The target is a protein containing the Fe(2+) 2OG dioxygenase domain of a prolyl 4-hydroxylase alpha subunit. The site of interest is a largely hydrophobic helical surface, bordered by loops that include polar and charged residues.

Target sequence: MKVINNVIPKKYQDQIEKMMLSLEFDWHFLDDITYALNGENDDPKRVEFPDAKGSPGFAHMFYHKPDGVDIMSKNYLFILPLLLSFVEEDNFELLRIKGGLLLPTGIGYNQPHIDADVPHKVGLYYVNESDGDTVFFNKNNQVEKRVQPKKGSVVIFDGSTYHASSCPLYHNKRVVINFNYV

The binder is a 125-residue nanobody that starts as: EVQLVESGGGLVQPGGSLRLSCAASGFTSSKYIMAWFRQAPGKEREGVSGIYSNFDVKYYADSVKGRFTISSDNAKNTVYLQMNSLRPEDTAVYYCARLDIDAISTVEEGLFGYWGKGTLVTVSS

The two are predicted to dock like this:
């Protein structure tokens, strides 16, 4: 697991936040933020945790490749330089880019999951300052680490690591961009 | 000095094809995006297509997907835009642009710090 602060210039951080909070940005409501926009489960091996909750939220699919067909939003070109700023590999395959928005709807972490059932890496970029921690689990399904959202930071971790979002308590929103790549 | 030079614009009938070229010179960054933008009279400049330096990852705007193809020839430092099934609404000045990842620009119109002078494409019967 690697955390990089201020992974991109401050003005670019501000432009991303402004874009994702603008009236023109296409947020789609989900009853459970761990589900895809098409209603499919994002985690095909979804593991239920007794203390986890389901939280509604909003998602925006910047990039997805269902059945090998590239689907990209009009905002894809704008956020792709963010990915290139933290990917160290010269050769990678992009799997998915998902924007997420959580509101202060309750205490506790949301359903722990993995983003895909194939080997991959995750880059989780924090769009704004928030207190909704990202929670990481060990192989015994115990909390191993928490990362507090810090605007302009990215957390890079192995895709086999179970993780969960938390809703903010003292902030009115938690906005992230989740990058999945091989 | 760095330079982007577009070529291949012109007049074509609806349903026709054109191939735009963008020759890049003087650039040293190994991580970059090359992109095509277009601007029709009285409209805002919009992104058309993009390609990344070391990975065959591509972007297409919905309005051109399936009709336009972006490609690169790294030996010639040239990026191409093959435009097929052209429509009158494709009429615009087409600009080649480049973003070096180590020098991200924060100008108001986007992140691309380097621009060509543009090449005019007119689709008219």
């Amino acid at each position: 697991m690697k955390v990089i602060n201020n992974v991109i210039p401050k003005k670019y951080q501000d432009q991303i936040e402004k874009m994702m909070l603008s009236l023109e940005f296409d947020w789609h409501f989900l009853d459970d933020i761990t589900y895809a926009l098409n209603g499919e489960n994002d985690d095909p091996k979804r593991v239920e945790f007794p203390d986890a909750k389901g939280s509604p939220g909003f998602a925006h699919m910047f990039y997805h490749k269902p059945d090998g067909v590239d689907i990209m939003s009009k905002n894809y070109l704008f956020i792709l330089p963010l990915l290139l700023s933290f990917v160290e590999e010269d050769n990678f395959e992009l799997l998915r880019i998902k924007g997420g928005l959580l509101l202060p709807t309750g205490i506790g972490y949301n359903q722990p999951h993995i983003d895909a059932d194939v080997p991959h890496k995750v880059g989780l970029y924090y769009v704004n300052e928030s207190d909704g921690d990202t929670v990481f689990f060990n192989k015994n399904n115990q909390v191993e680490k928490r990362v507090q959202p810090k605007k302009g930071s990215v957390v890079i971790f192995d895709g086999s690591t179970y993780h969960a979002s938390s809703c903010p308590l003292y902030h009115n929103k938690r906005v992230v961009i989740n990058f999945n790549y091989v | 000095e760095v330079q982007l030079v577009e070529s291949g614009g012109g007049l074509v009938q609806p349903g026709g094809s054109l191939r735009l070229s963008c020759a890049a010179s003087g650039f040293t960054s190994s991580k970059y995006i090359m992109a095509w933008f277009r601007q029709a009279p009285g409209k805002e400049r919009e992104g058309v297509s993009g390609i990344y330096s070391n990975f065959d990852v591509k972007y297409y705007a919905d309005s051109v997907k399936g009709r336009f193809t972006i490609s690169s020839d790294n030996a010639k430092n040239t990026v191409y835009l093959q435009m097929n099934s052209l429509r009158p609404e494709d009429t615009a000045v087409y600009y080649c642009a480049r973003l070096d990842i180590d020098a991200i620009s924060t100008v108001e119109e986007g992140l691309f710090g380097y621009w060509g002078k543009g090449t005019l494409v007119t689709v008219s019967s």

Residues are numbered sequentially along each chain, not by an antibody scheme. All structures and outcomes here are computed predictions, with no experiment behind them. Each design is compared with the working design, the best one so far.

## Design 1: V57L/I104L

Does the V57L/I104L variant bind the target more tightly or more loosely than the starting nanobody?

Result: More tightly, by prediction, and it becomes the working design. In CDR2, Val57 only grazes the target's Tyr76, whereas the longer Leu57 rests against target Phe92 and Leu94. In CDR3, Leu104 keeps isoleucine's contact with target Tyr12 and adds Pro9. Both leucines may fit their hydrophobic surroundings better, but this design cannot separate their contributions.

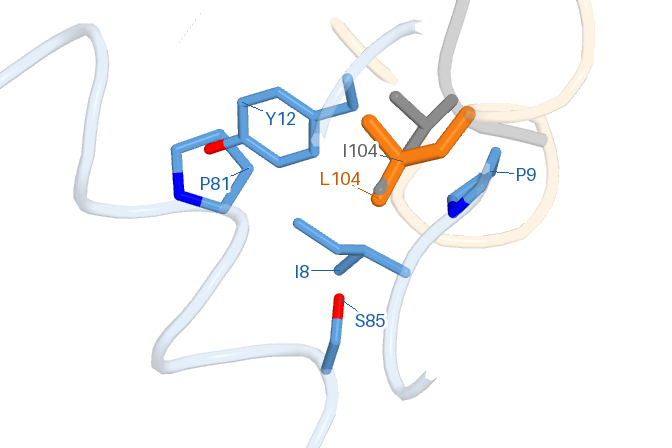
The I104L swap near target Pro9, Tyr12 and Pro81, with the old side chain gray, the new one orange and target residues blue. Only one of the repeated predictions is pictured each time, with dashes for its possible hydrogen bonds; only those that persist from model to model count as bonds in the text.

## Design 2: Y52D

True or false: Y52D makes the nanobody a weaker binder.

Result: False; predicted binding is stronger, and the swap is kept. Tyr52 in CDR2 lies against target Leu84 and Phe92, while Asp52 hardly reaches Leu84. The binder's Phe55 now meets target Leu84, Asn91 and Phe92, although hydrogen bonds to the target backbone are lost elsewhere. The bulky tyrosine may have been crowding this part of the loop.

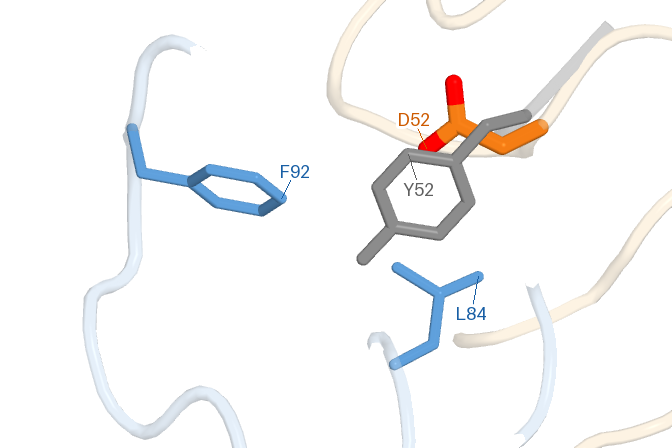
The Y52D swap beside target Leu84 and Phe92.

## Design 3: E108T

Would E108T tighten or loosen the grip on the target?

Result: Loosen it, the model predicts, so Glu108 stays. This CDR3 glutamate brushes target Lys11 and Gln15, and threonine brushes only Lys11. Losing a negative charge near the positive lysine is a plausible cause.

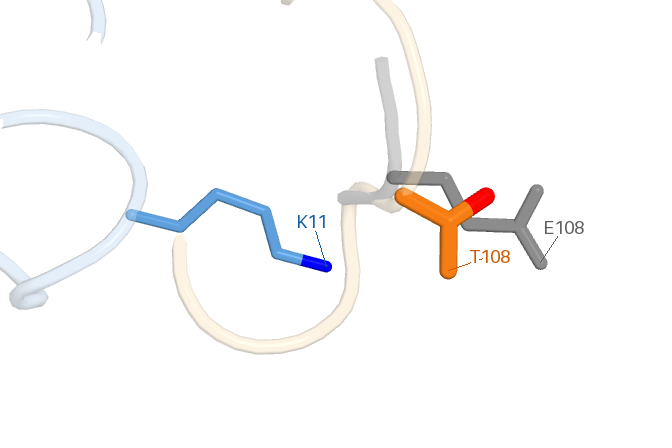
The E108T swap beside target Lys11.

## Design 4: G110D

After G110D, does the nanobody bind more or less avidly?

Result: Apparently neither; computed binding looks unchanged, and Gly110 stays. Glycine in CDR3 skims target Gln15, while aspartate finds no lasting partner. Elsewhere, new hydrogen bonds to target Gln15, Asp70 and Asp90 may offset the packing that the binder's Phe55 loses.

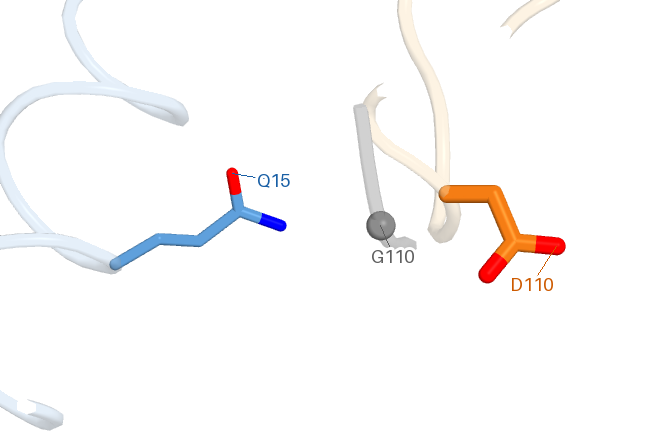
The G110D swap near target Gln15.

## Design 5: L104I

Is L104I predicted to strengthen or weaken binding?

Result: Predicted to weaken it, so Leu104 stays. Isoleucine still meets target Pro9 and Tyr12 but loses Pro81. This reversal isolates one of the first two swaps and supports leucine in its own right. The two side chains are the same size, so leucine's branch, farther from the backbone, probably suits this patch better.

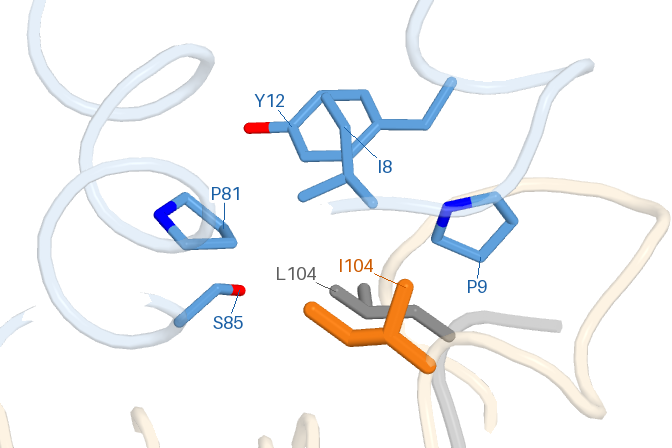
The L104I swap among target Pro9, Tyr12 and Pro81.

## Design 6: K58Y

Does the K58Y variant hold the target more tightly or more loosely than the working design?

Result: Far more loosely in the prediction, and the swap is dropped. Lysine and tyrosine at this CDR2 position both make only glancing contact with target Met72 and Tyr76, which does not explain the loss. The binder's Phe55, Leu104 and Ser105 each lose some packing, hinting at a wider shift in how it sits.

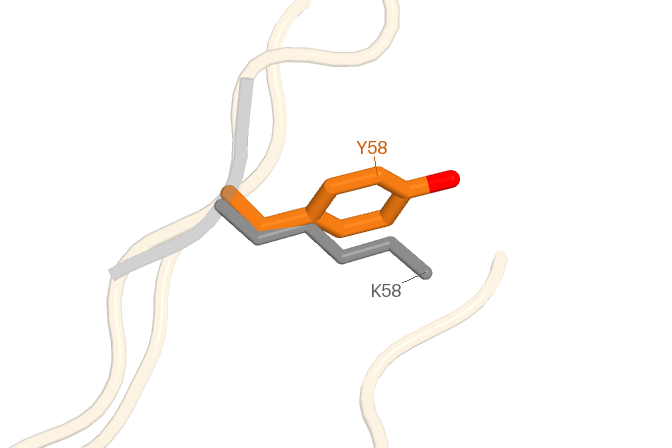
The K58Y swap, with no target residue near enough to draw.

## Design 7: L111V

True or false: L111V weakens binding to the target.

Result: True, predicted binding becomes much weaker, and Leu111 stays. Leucine in CDR3 nestles against target Tyr12 and Phe78. Valine touches both and Pro81 too, so the contacts alone do not account for the drop. Its shorter side chain may fill the space between the aromatic rings less well.

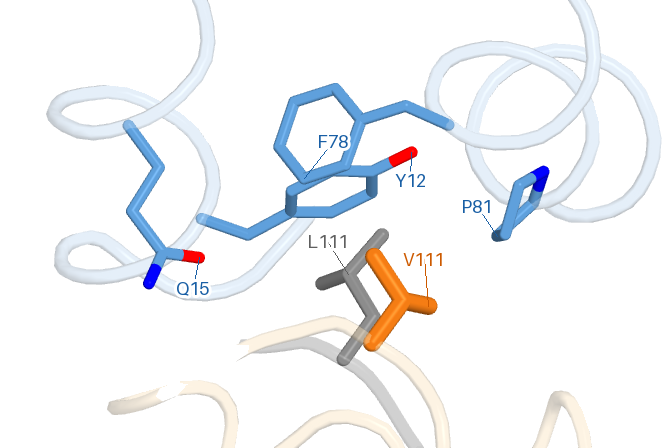
The L111V swap among target Tyr12, Phe78 and Pro81.

## Design 8: L111Y

Would L111Y tighten or loosen the nanobody's hold?

Result: Loosen it, as modelled, so leucine again stays. Tyr111 keeps target Phe78 but loses Tyr12, and the binder's Leu104 parts from target Pro81. With valine also faring worse, this spot appears to prefer leucine's shape to either a shorter or a bulkier one.

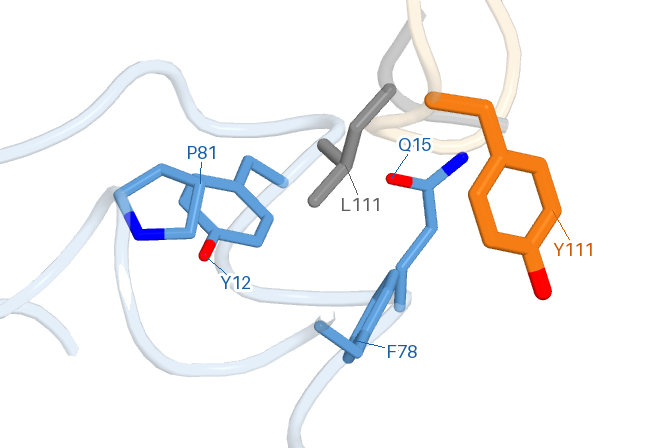
The L111Y swap among target Tyr12, Phe78 and Pro81.

## Design 9: G110T

After G110T, is the target bound more or less avidly?

Result: Less avidly, the prediction suggests, and Gly110 remains. Threonine gives up glycine's faint contact with target Gln15, and the binder's Phe55 leaves target Leu84, Asn91 and Phe92. Aspartate causes those same losses without penalty, so the difference may lie in how the loop accommodates threonine's branched side chain.

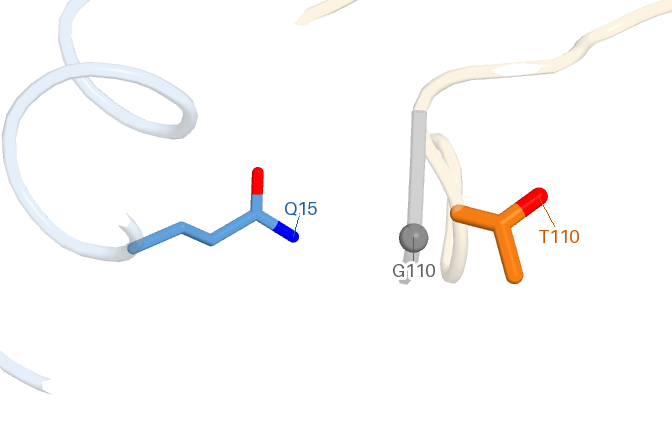
The G110T swap near target Gln15.

## Design 10: Y59F

Is Y59F expected to strengthen or weaken binding?

Result: Neither; predicted binding stays about the same, and Tyr59 is retained. Both rings at this CDR2 position lie against target Met72, Tyr76 and Leu77, and phenylalanine also reaches Lys74. The tyrosine hydroxyl seems to contribute little.

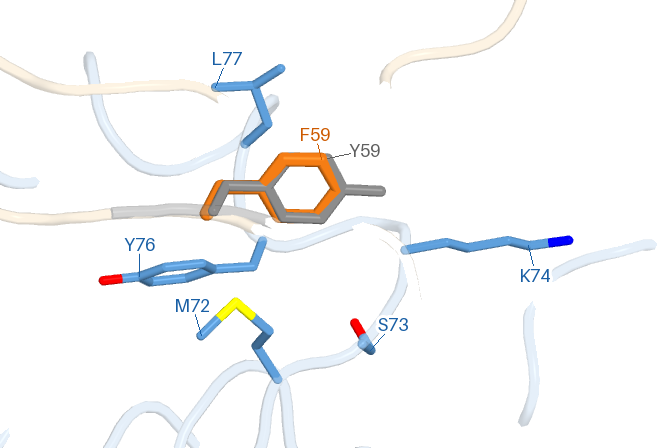
The Y59F swap beside target Met72, Lys74, Tyr76 and Leu77.

## Design 11: I101Y

Does the I101Y variant bind more tightly or more loosely than the working design?

Result: More loosely, by prediction, so Ile101 stays. This CDR3 isoleucine covers target Pro81 and Leu84, whereas tyrosine keeps only Leu84. The binder's Lys31 also loses its hydrogen bond to the backbone of target Leu84. The ring is probably too bulky to sit closely against this helix.

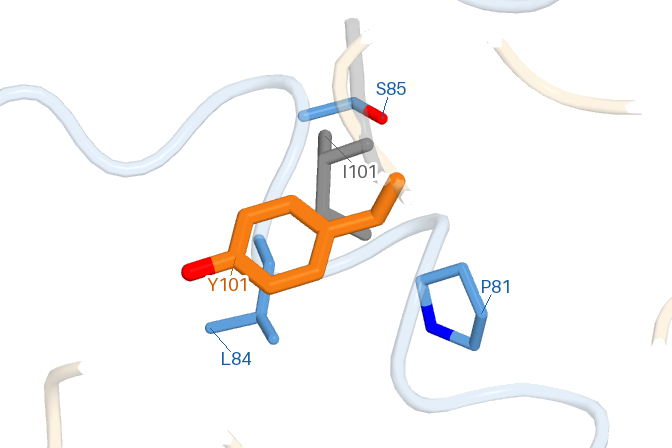
The I101Y swap beside target Pro81, Leu84 and Ser85.

## Design 12: F55V/L111A

True or false: F55V/L111A makes the nanobody a weaker binder.

Result: True, it is predicted to be far weaker, and neither swap is kept. In CDR2, Val55 retains target Asn91 and Phe92 but loses Leu84 and Asp90. In CDR3, Ala111 loses target Tyr12 and scarcely reaches Phe78 and Pro81. The earlier swaps at 111 make alanine a suspect, but the two effects cannot be separated here.

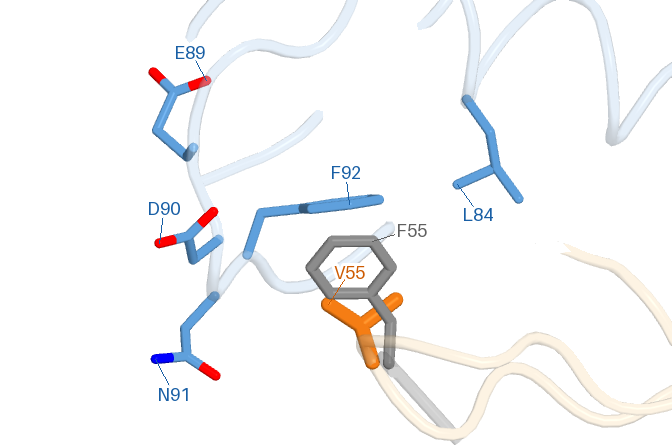
The F55V swap near target Leu84, Asp90, Asn91 and Phe92.

## Design 13: Y59P

Would Y59P tighten or loosen the grip on the target?

Result: Loosen it greatly, the model predicts, so Tyr59 stays. Proline still touches target Met72, Tyr76 and Leu77, but the binder's Phe55, Leu104 and Ser105 lose contacts while its Leu57 gains some. Since phenylalanine is tolerated, the likely causes are the missing aromatic ring or proline's constraint on the backbone.

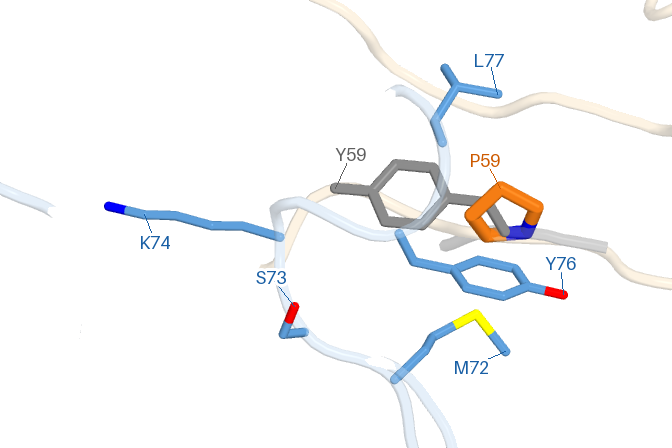
The Y59P swap beside target Met72, Tyr76 and Leu77.

## Design 14: F55Y

After F55Y, does the nanobody bind more or less avidly?

Result: More avidly, the prediction suggests, and Tyr55 joins the working design. The ring keeps target Leu84, Asn91 and Phe92, and trades contact with Asp90 for a hydrogen bond to the backbone of Glu89. The binder's Leu57 also regains target Phe92, and its framework Lys65 bonds to the backbone of target Asp70. The gain may come from the added hydroxyl, these wider adjustments or both.

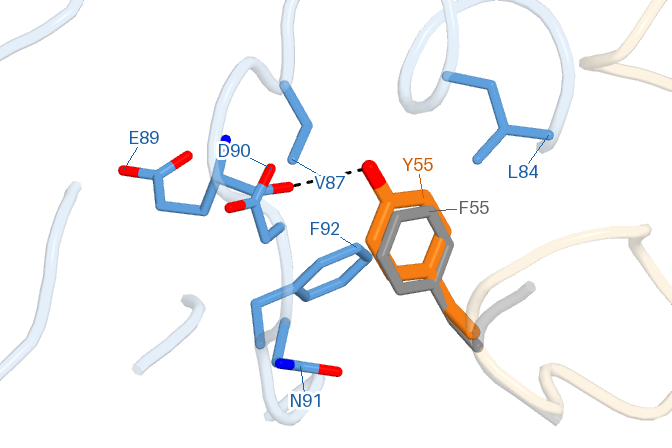
The F55Y swap among target Leu84, Glu89, Asn91 and Phe92.

## Design 15: D52Y/N54S

Is D52Y/N54S predicted to strengthen or weaken binding?

Result: Predicted to weaken it sharply, and both CDR2 swaps are dropped. Tyr52 presses on target Leu84, which aspartate only grazes, while the binder's Tyr55 loses that contact. Neither asparagine nor serine at 54 touches the target steadily. This design alone cannot assign the loss to either swap.

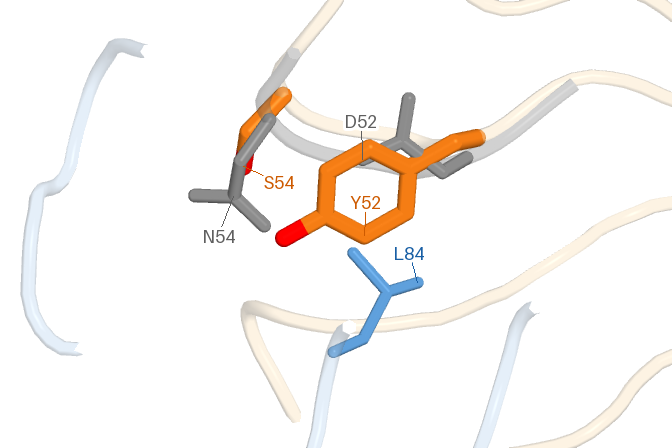
The D52Y/N54S swaps near target Leu84.

## Design 16: Y55G

Does the Y55G variant bind more tightly or more loosely than the working design?

Result: Neither; it is predicted to bind about as well, and Tyr55 stays. Glycine loses all of tyrosine's contacts, with target Leu84, Glu89, Asn91 and Phe92. A new hydrogen bond from the binder's Asn54 to the backbone of target Asp90 may compensate, as may glycine's flexibility, but the contacts do not fully explain the result.

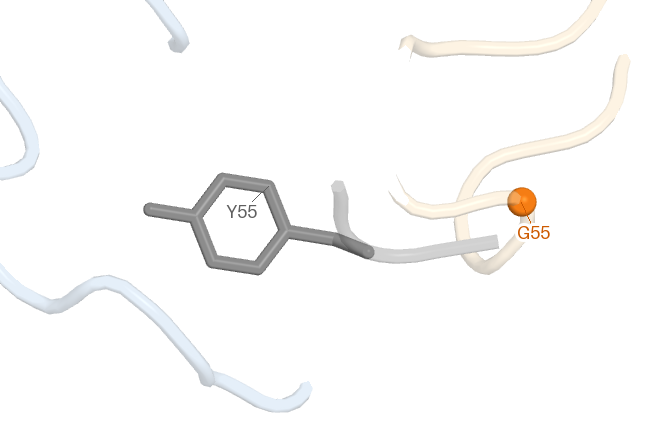
The Y55G swap, with the old binder laid onto the new pose and no target residue near enough to draw.

## Design 17: D52Y

True or false: D52Y alone weakens binding.

Result: True, computed binding becomes much weaker, so Asp52 stays. Tyr52 again settles on target Leu84, while the binder's Tyr55 loses both that contact and its hydrogen bond to target Glu89. Because glycine at 55 is tolerated, those losses are unlikely to be the whole cause. Tyrosine may crowd the loop, or aspartate may help to shape it.

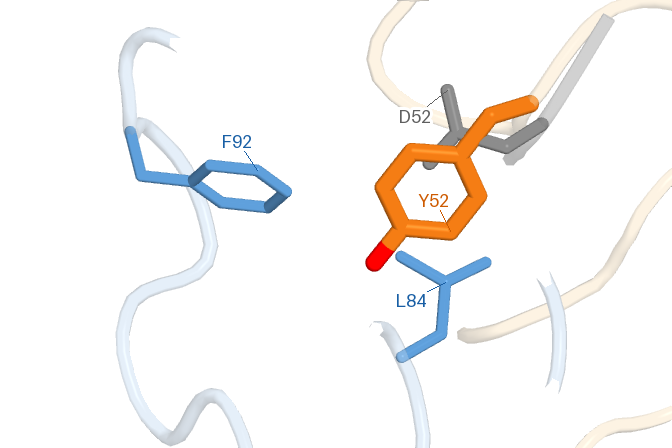
The D52Y swap beside target Leu84 and Phe92.

## Design 18: N54S

Would N54S alone tighten or loosen the grip?

Result: Neither, according to the prediction, and Asn54 stays. Neither side chain has a lasting target contact, and a new hydrogen bond from the backbone of the binder's Glu108 to target Lys11 brings no clear benefit. This points to D52Y as the source of the loss in D52Y/N54S.

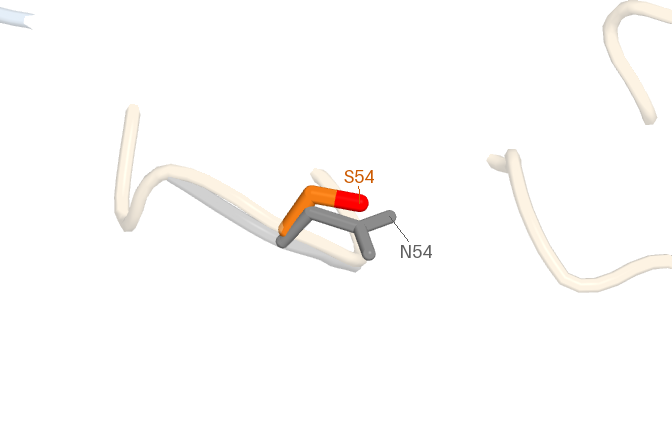
The N54S swap, with no target residue near enough to draw.

## Which design comes out best?

Design 14 does. It carries Y52D/F55Y/V57L/I104L and is predicted to bind far better than the starting nanobody, with a confidently modelled interface.

Final sequence: EVQLVESGGGLVQPGGSLRLSCAASGFTSSKYIMAWFRQAPGKEREGVSGIDSNYDLKYYADSVKGRFTISSDNAKNTVYLQMNSLRPEDTAVYYCARLDIDALSTVEEGLFGYWGKGTLVTVSS

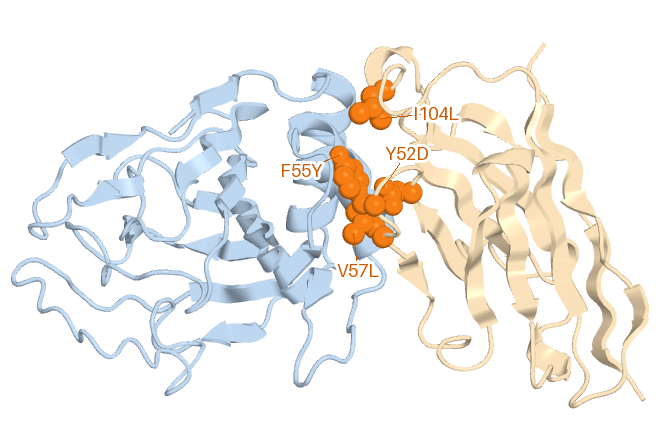
The whole final complex, with the target pale blue, the binder pale orange and the side chains that differ from the start as orange spheres.

## What does this target want from a binder?

The predictions favor closely fitted aliphatic side chains in CDR3: Ile101 on target Pro81 and Leu84, Leu104 on target Pro9, Tyr12 and Pro81, and Leu111 on target Tyr12, Phe78 and Pro81. They also favor the binder's acidic Glu108, which forms a salt bridge with target Lys11 in the final model.

In CDR2, they favor a small aspartate at 52 and an aromatic ring at 59, the latter against target Met72, Tyr76 and Leu77. Tyrosine beats phenylalanine at 55, although glycine does about as well as tyrosine. The binder's Leu57 reaches target Phe92 and Leu94 but is never tested alone. Its Lys31, Ile33, Leu99 and Phe112 also line the interface and are never varied.

The predictions argue against tyrosine at binder positions 52, 58, 101 and 111, proline at 59, isoleucine at 104, threonine at 108 or 110, and a shorter side chain at 111. On this surface, the shape of a side chain appears to matter more than how much of the target it touches.